The binder, a nanobody, covers a patch of strands, loops and short helical stretches on its target, an N-acetyltransferase domain-containing protein. This surface mixes aromatic and aliphatic side chains with charged ones. All structures and binding effects here come from computer prediction, not laboratory experiment.

Target: MSEPLSIHHDLDGHQFETTVDGDRAYLSYMDLGKQTLDIYRTFVPNSLRGRGIAAALTKTALEYADRMGYTVIASCSYVERYMARTEGPAEQD

Starting nanobody: QVKLEESGGGLVQAGRSLRLSCAASEHIGSNYVLGWFRQAPGKERESVAVISVRRGKPSYADSVKGRFTISRDNAKKTLYLQMNSLKPEDTAVYYCAAIDSTPDGKVSWGQGTQVTVSS

Predicted starting complex, target first:
Amino acid sequence: MSEPLSIHHDLDGHQFETTVDGDRAYLSYMDLGKQTLDIYRTFVPNSLRGRGIAAALTKTALEYADRMGYTVIASCSYVERYMARTEGPAEQD
Amino acid sequence: QVKLEESGGGLVQAGRSLRLSCAASEHIGSNYVLGWFRQAPGKERESVAVISVRRGKPSYADSVKGRFTISRDNAKKTLYLQMNSLKPEDTAVYYCAAIDSTPDGKVSWGQGTQVTVSS
Repeated sequence: MSEPLSIHHDLDGHQFETTVDGDRAYLSYMDLGKQTLDIYRTFVPNSLRGRGIAAALTKTALEYADRMGYTVIASCSYVERYMARTEGPAEQD
Repeated sequence: QVKLEESGGGLVQAGRSLRLSCAASEHIGSNYVLGWFRQAPGKERESVAVISVRRGKPSYADSVKGRFTISRDNAKKTLYLQMNSLKPEDTAVYYCAAIDSTPDGKVSWGQGTQVTVSS
């Protein structure tokens, strides 16, 4: 990648999003109340695959949740696997 | 190629209940998230309830928690939304969705079913 990603947090729409080469990628979550978010979708169009965008969206969302004191539930299988690689059982409280 | 068909919408008085159904054309794989979304006039579509097929654990938007229940009948390939204690602000077109939760996965949407809650 020759340019840094710009990821925007659409708070009202419950999404983290970025546009690269005119194509939009995003991560969607649901606010469950009681400081809990459920990340249920990560979407990267085929044209943008292989650039680390899904990982960047996930990292940004998880960093936001940590900063704001949210617990994260990963209904999205991609995010579930991402968390197991980076925050898995070895990362106990 | 999953095709989804919603039913069960209608006009109902506040405080009453409705049950929405969503019939799938085929079995939904374990990598999917199933959900109900809604769109009120002049507003963006919003998530109401989701359930991971693999984990079987539902999640609800705070605005509907305690009133709405998502459930599945795998034998009938059908997703349900039980909506109790309906309020006028629940008025919307309700959409069933099957979300392939891989990054390049697509969403299959139903055509929508109108729910109108009168005061």

Numbering is sequential along each chain, not an antibody scheme. Residues are the binder's unless called the target's. Each design modifies the reference, the best design so far, and is compared with it.

Q: Is Ile99Phe + Ser101Tyr + Thr102Gln likely to strengthen binding?

A: No, predicted binding is far weaker. In CDR3, Phe99 keeps isoleucine's contacts, but Tyr101 trades serine's hydrogen bonds to target Ser77 for packing against target Tyr78. Pro103 loses its hold on target Val44, Ala54 and Tyr78, suggesting that added bulk displaces the loop.

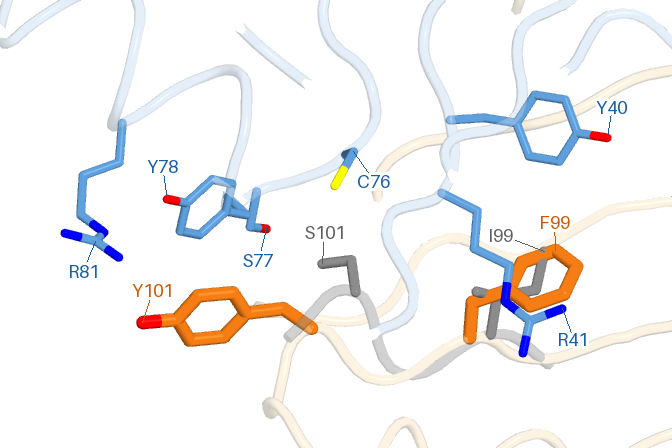
Ser101Tyr and Ile99Phe near target Tyr40, Ser77 and Tyr78, with old side chains gray, new ones orange and target residues blue. In every panel, a dashed line is a polar contact in that particular model; only those that persist from model to model count as bonds in the text.

Q: Could Val33Leu + Arg54Tyr + Ser59Trp weaken the interaction?

A: Yes, it likely weakens it greatly, and no reliable pose emerges. In the reference, CDR2's Arg54 pairs with target Glu80 and Ser59 hydrogen-bonds to target Asp38. Tyrosine lacks the charge and tryptophan may not fit.

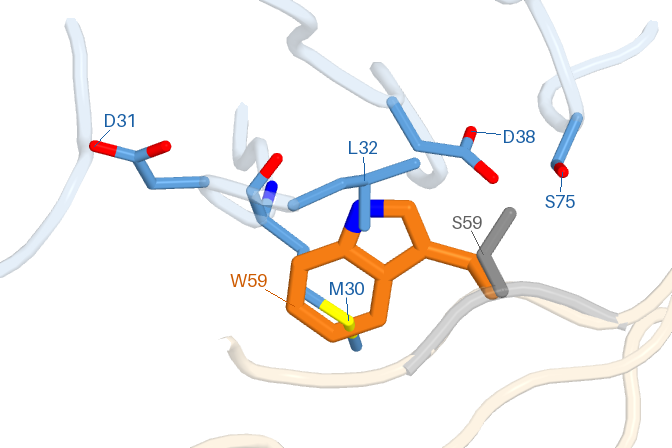
Ser59Trp, overlaid on the earlier pose, near target Leu32 and Asp38.

Q: Does Ile99Leu + Ser101Leu + Pro103Ala cost us any binding?

A: Yes, a great deal is predicted to go, and placement becomes uncertain. The design removes both serine's hydroxyl and the proline ring that rests against target Ala54 and Tyr78; either could matter.

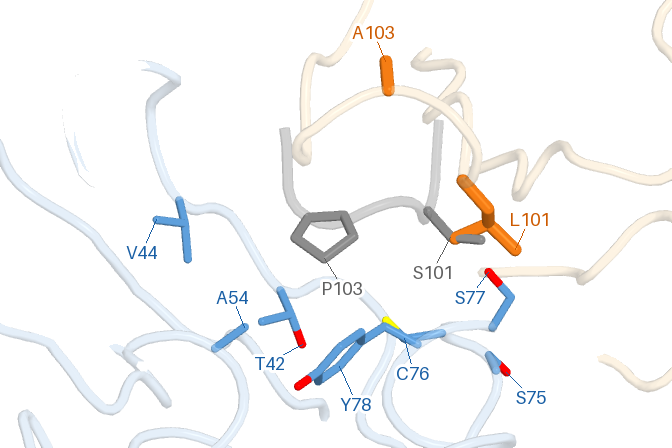
Ser101Leu and Pro103Ala, overlaid on the earlier pose, near target Ala54, Ser77 and Tyr78.

Q: Is Asn31Arg + Ser59Met + Lys106Phe likely to strengthen binding?

A: No, it probably weakens it. Met59 reaches target Ile73 but gives up the hydrogen bond to target Asp38, and Ser101 loses one to target Ser77. Positions 31 and 106 stay peripheral. Extra packing may not repay the lost polar contacts.

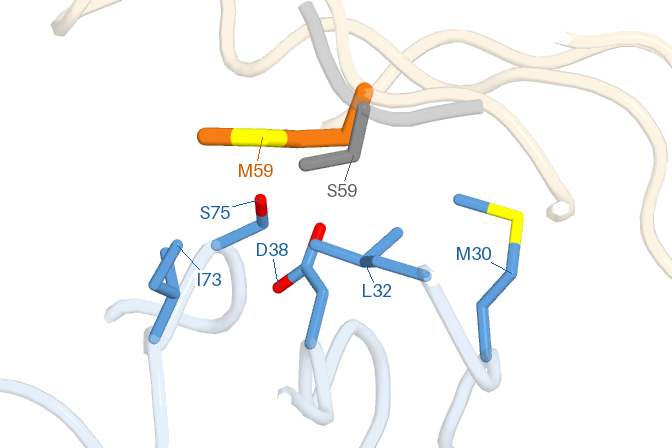
Ser59Met near target Leu32, Asp38 and Ile73.

Q: Could Ser101Ala + Pro103Asp weaken the interaction?

A: Yes, the model predicts a severe loss and finds no convincing pose. Alanine lacks serine's hydroxyl, while aspartate puts a charge where proline makes nonpolar contacts and frees a constrained backbone.

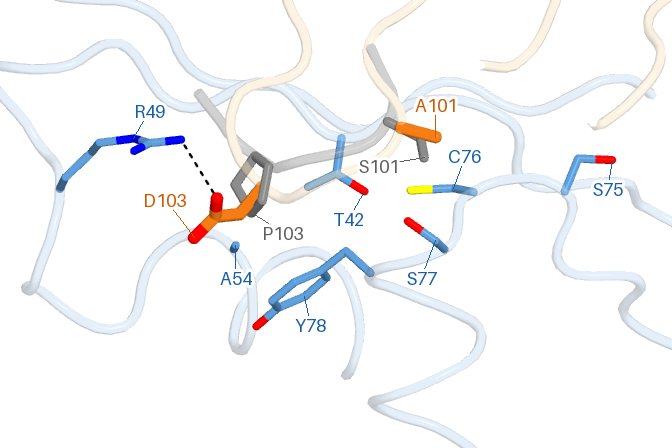
Ser101Ala and Pro103Asp near target Ala54, Ser77 and Tyr78.

Q: Does Val33Ile + Ser52Arg + Arg55Tyr cost us any binding?

A: Yes, predicted binding falls sharply, with no dependable pose. Val33 in CDR1 and Ser52 in CDR2 both sit against target Ser75, so larger residues may crowd it. Tyrosine also cannot reproduce Arg55's salt bridge to target Glu80.

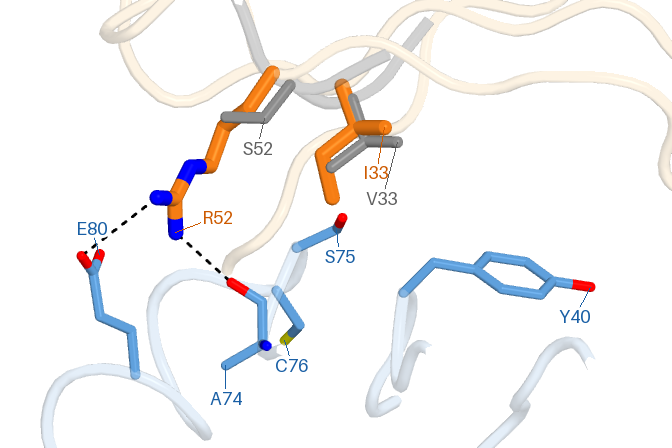
Val33Ile and Ser52Arg near target Ser75 and Glu80.

Q: Is Ser59Glu + Val107Asn likely to strengthen binding?

A: No, it probably weakens it considerably. Asn107 swaps packing on target Arg41 for a hydrogen bond, and the CDR3 backbone adds others. However, Glu59 loses target Asp38, plausibly through charge repulsion, and Val50 leaves target Tyr40.

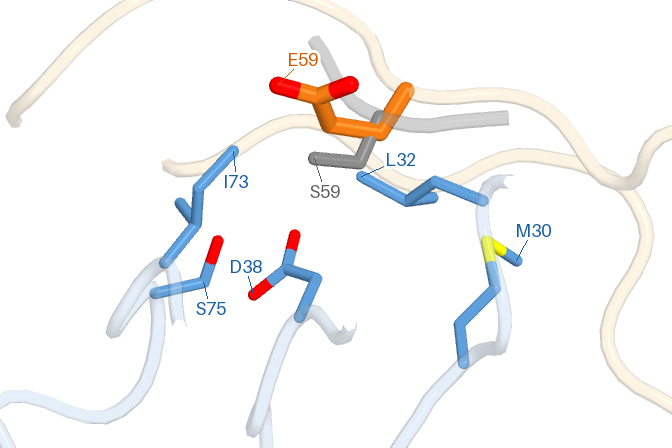
Ser59Glu near target Leu32 and Asp38.

Q: Could Asp104Glu weaken the interaction?

A: Unlikely; it should strengthen it, and this design becomes the reference. Asp104 in CDR3 only grazes the target loop running from Val44 to Arg49. Glutamate, one carbon longer, packs against target Arg49, so reach probably explains the gain.

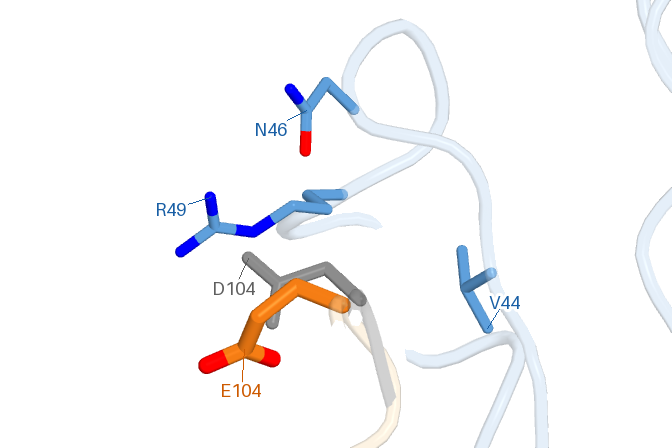
Asp104Glu near target Val44, Asn46 and Arg49.

Q: Does Asn31Leu + Ile99Leu cost us any binding?

A: Yes, a large loss is predicted, and the pose is unresolved. Asn31 only brushes target Ser77, whereas Ile99 lies against target Tyr40 and Arg41. Leucine's different branching may fit poorly there, though neither replacement is tested alone.

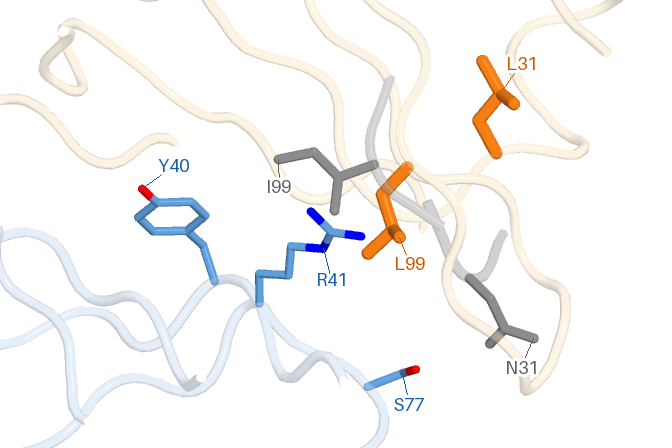
Asn31Leu and Ile99Leu, overlaid on the earlier pose, near target Tyr40, Arg41 and Ser77.

Q: Is Glu104Gln likely to strengthen binding?

A: No, it is probably neutral, so Glu104 stays. Glutamine still packs against target Arg49, adds target Asn46 and hydrogen-bonds to the backbone of target Val44. Negative charge appears dispensable at this length.

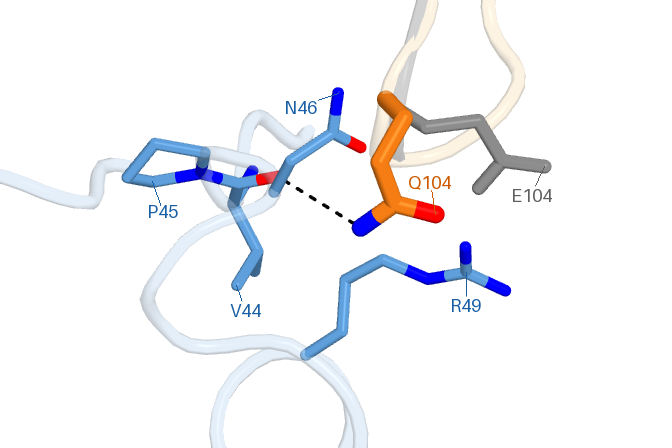
Glu104Gln near target Val44, Asn46 and Arg49.

Q: Could Gly105Pro weaken the interaction?

A: Yes, this one replacement likely weakens it drastically, leaving no trustworthy pose. Gly105's backbone hydrogen-bonds to target Arg41, and proline's rigid ring may forbid the CDR3 shape that this requires.

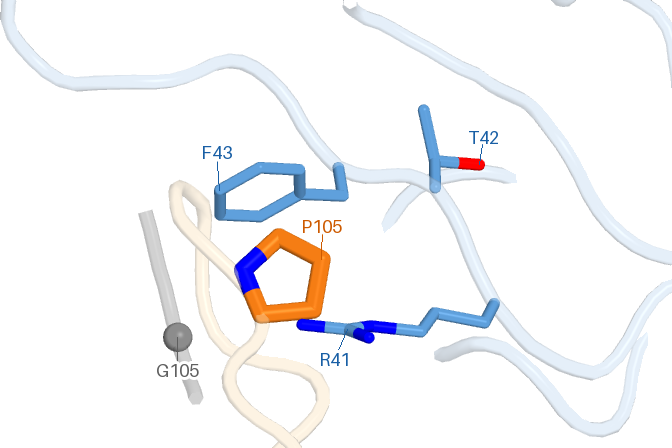
Gly105Pro, overlaid on the earlier pose, near target Arg41 and Phe43.

Q: Does Val50Phe cost us any binding?

A: No, predicted binding holds, but Val50 stays. In CDR2, phenylalanine keeps valine's contacts with target Met30 and Tyr40 and adds target Asp38. Framework residues Ser47 and Asp62 lose theirs, perhaps cancelling the benefit.

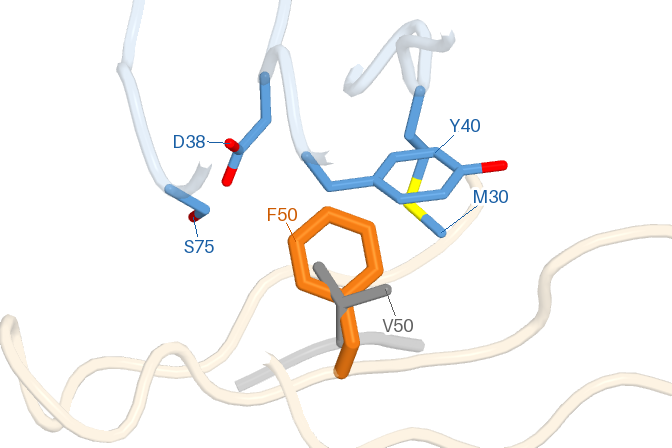
Val50Phe near target Met30, Asp38 and Tyr40.

Q: Is Arg54Tyr + Arg55Lys + Gly105Leu likely to strengthen binding?

A: No, it probably weakens it greatly. Lys55 engages target Ala74 and Glu80, which Arg55 only skims in this reference. But Tyr54 forfeits the salt bridge to target Glu80, and Leu105 loses the backbone bond to target Arg41. These losses seem to dominate.

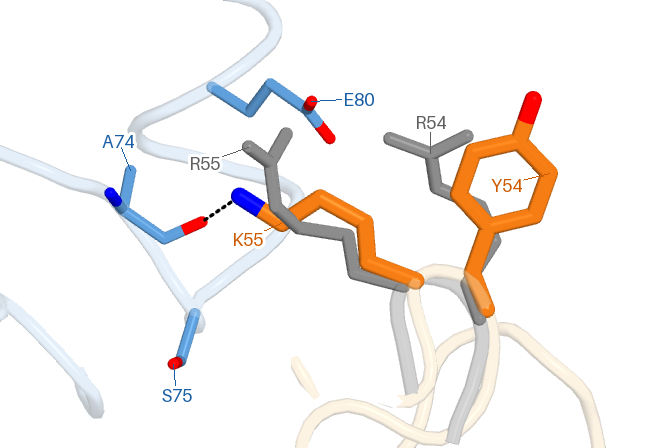
Arg54Tyr and Arg55Lys near target Ala74 and Glu80.

Q: Could Ser59Pro + Ser101Phe + Thr102Ser weaken the interaction?

A: Yes, predicted binding is much poorer, and the model cannot settle on a pose. Two hydroxyls that bond to target Asp38 and Ser77 disappear, and proline may distort the binder's strand. Thr102 has little contact to lose.

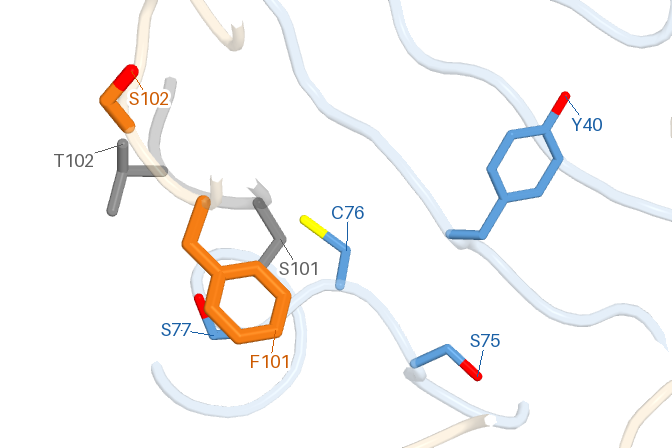
Ser101Phe and Thr102Ser, overlaid on the earlier pose, near target Cys76 and Ser77.

Q: Does Gly29Pro + Ser101Gly + Lys106Glu cost us any binding?

A: No, it gains predicted binding and becomes the reference. Gly101 bonds through its backbone to target Ser77 and Tyr78, and Asn31's backbone now bonds to target Ser77, so serine's hydroxyl is not essential. Pro29 makes no lasting contact and Glu106 only grazes target Arg41. Glycine may allow a closer approach, but the credit cannot be divided.

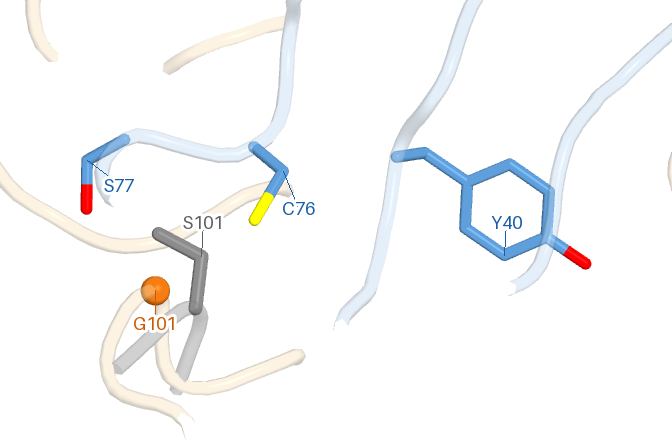
Ser101Gly near target Cys76 and Ser77.

Q: Is Thr102Asp + Glu104His likely to strengthen binding?

A: Yes, likely, and both replacements enter the reference. His104 keeps the contact with target Arg49, packs against target Val44 and hydrogen-bonds to its backbone, while Asp102 stays marginal. Gly101's hydrogen bonds and Pro103's packing on target Val44 disappear, so contacts only partly explain the gain.

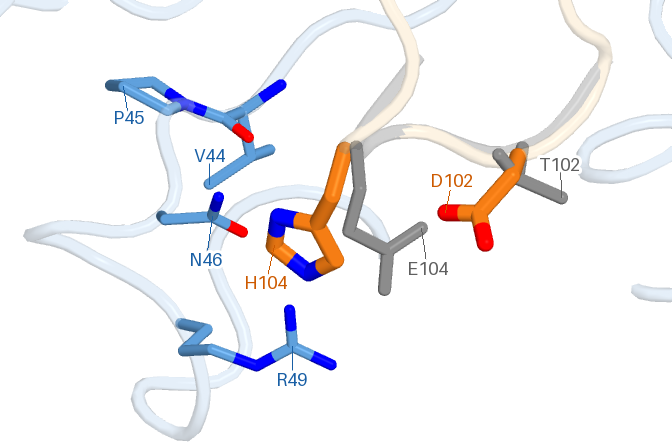
Thr102Asp and Glu104His near target Val44 and Arg49.

Q: Could Gly101Lys + Val107Tyr weaken the interaction?

A: Yes, a steep drop is predicted, with no credible pose. Gly101 lies beside target Cys76, Ser77 and Tyr78, and Val107 rests on target Arg41. Either larger side chain may push CDR3 away.

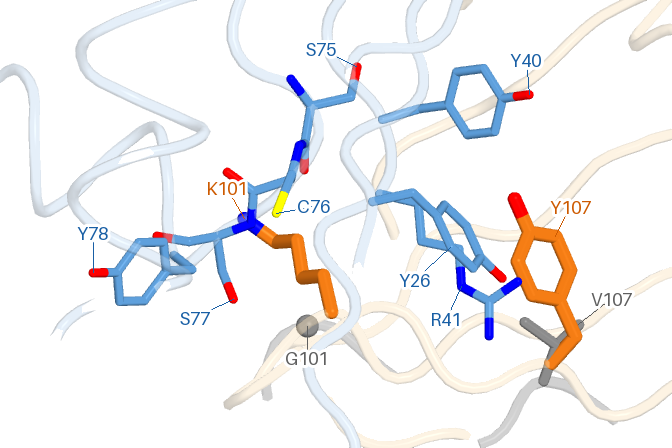
Gly101Lys and Val107Tyr, overlaid on the earlier pose, near target Arg41, Ser77 and Tyr78.

The best design overall carries Gly29Pro + Ser101Gly + Thr102Asp + Asp104His + Lys106Glu. Its interface is confidently modelled, and its predicted binding is far better than at the start.

Final nanobody: QVKLEESGGGLVQAGRSLRLSCAASEHIPSNYVLGWFRQAPGKERESVAVISVRRGKPSYADSVKGRFTISRDNAKKTLYLQMNSLKPEDTAVYYCAAIDGDPHGEVSWGQGTQVTVSS

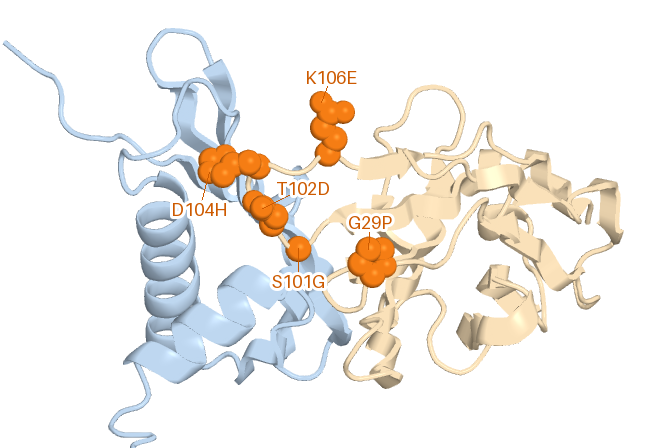
The final complex, with the target pale blue, the binder pale orange and side chains that differ from the start as orange spheres.

Against this target, the predictions favor keeping a nonpolar patch of Phe37, Val50 and Ile99 over target Tyr40, with Val107 against target Arg41. They favor positive side chains at 54 and 55 facing target Glu80, serine at 59 for target Asp38, and compact residues at 33 and 52 beside target Ser75. In CDR3, they favor glycine at 101 and 105, proline at 103 against target Ala54 and Tyr78, and a polar residue at 104 long enough to reach target Arg49, such as glutamate, glutamine or histidine.

The predictions argue against proline at 105, bulk at 101, and giving up the polar contacts at 54 and 59. Only the first of these warnings rests on a replacement tested alone; the others are inferred from combinations.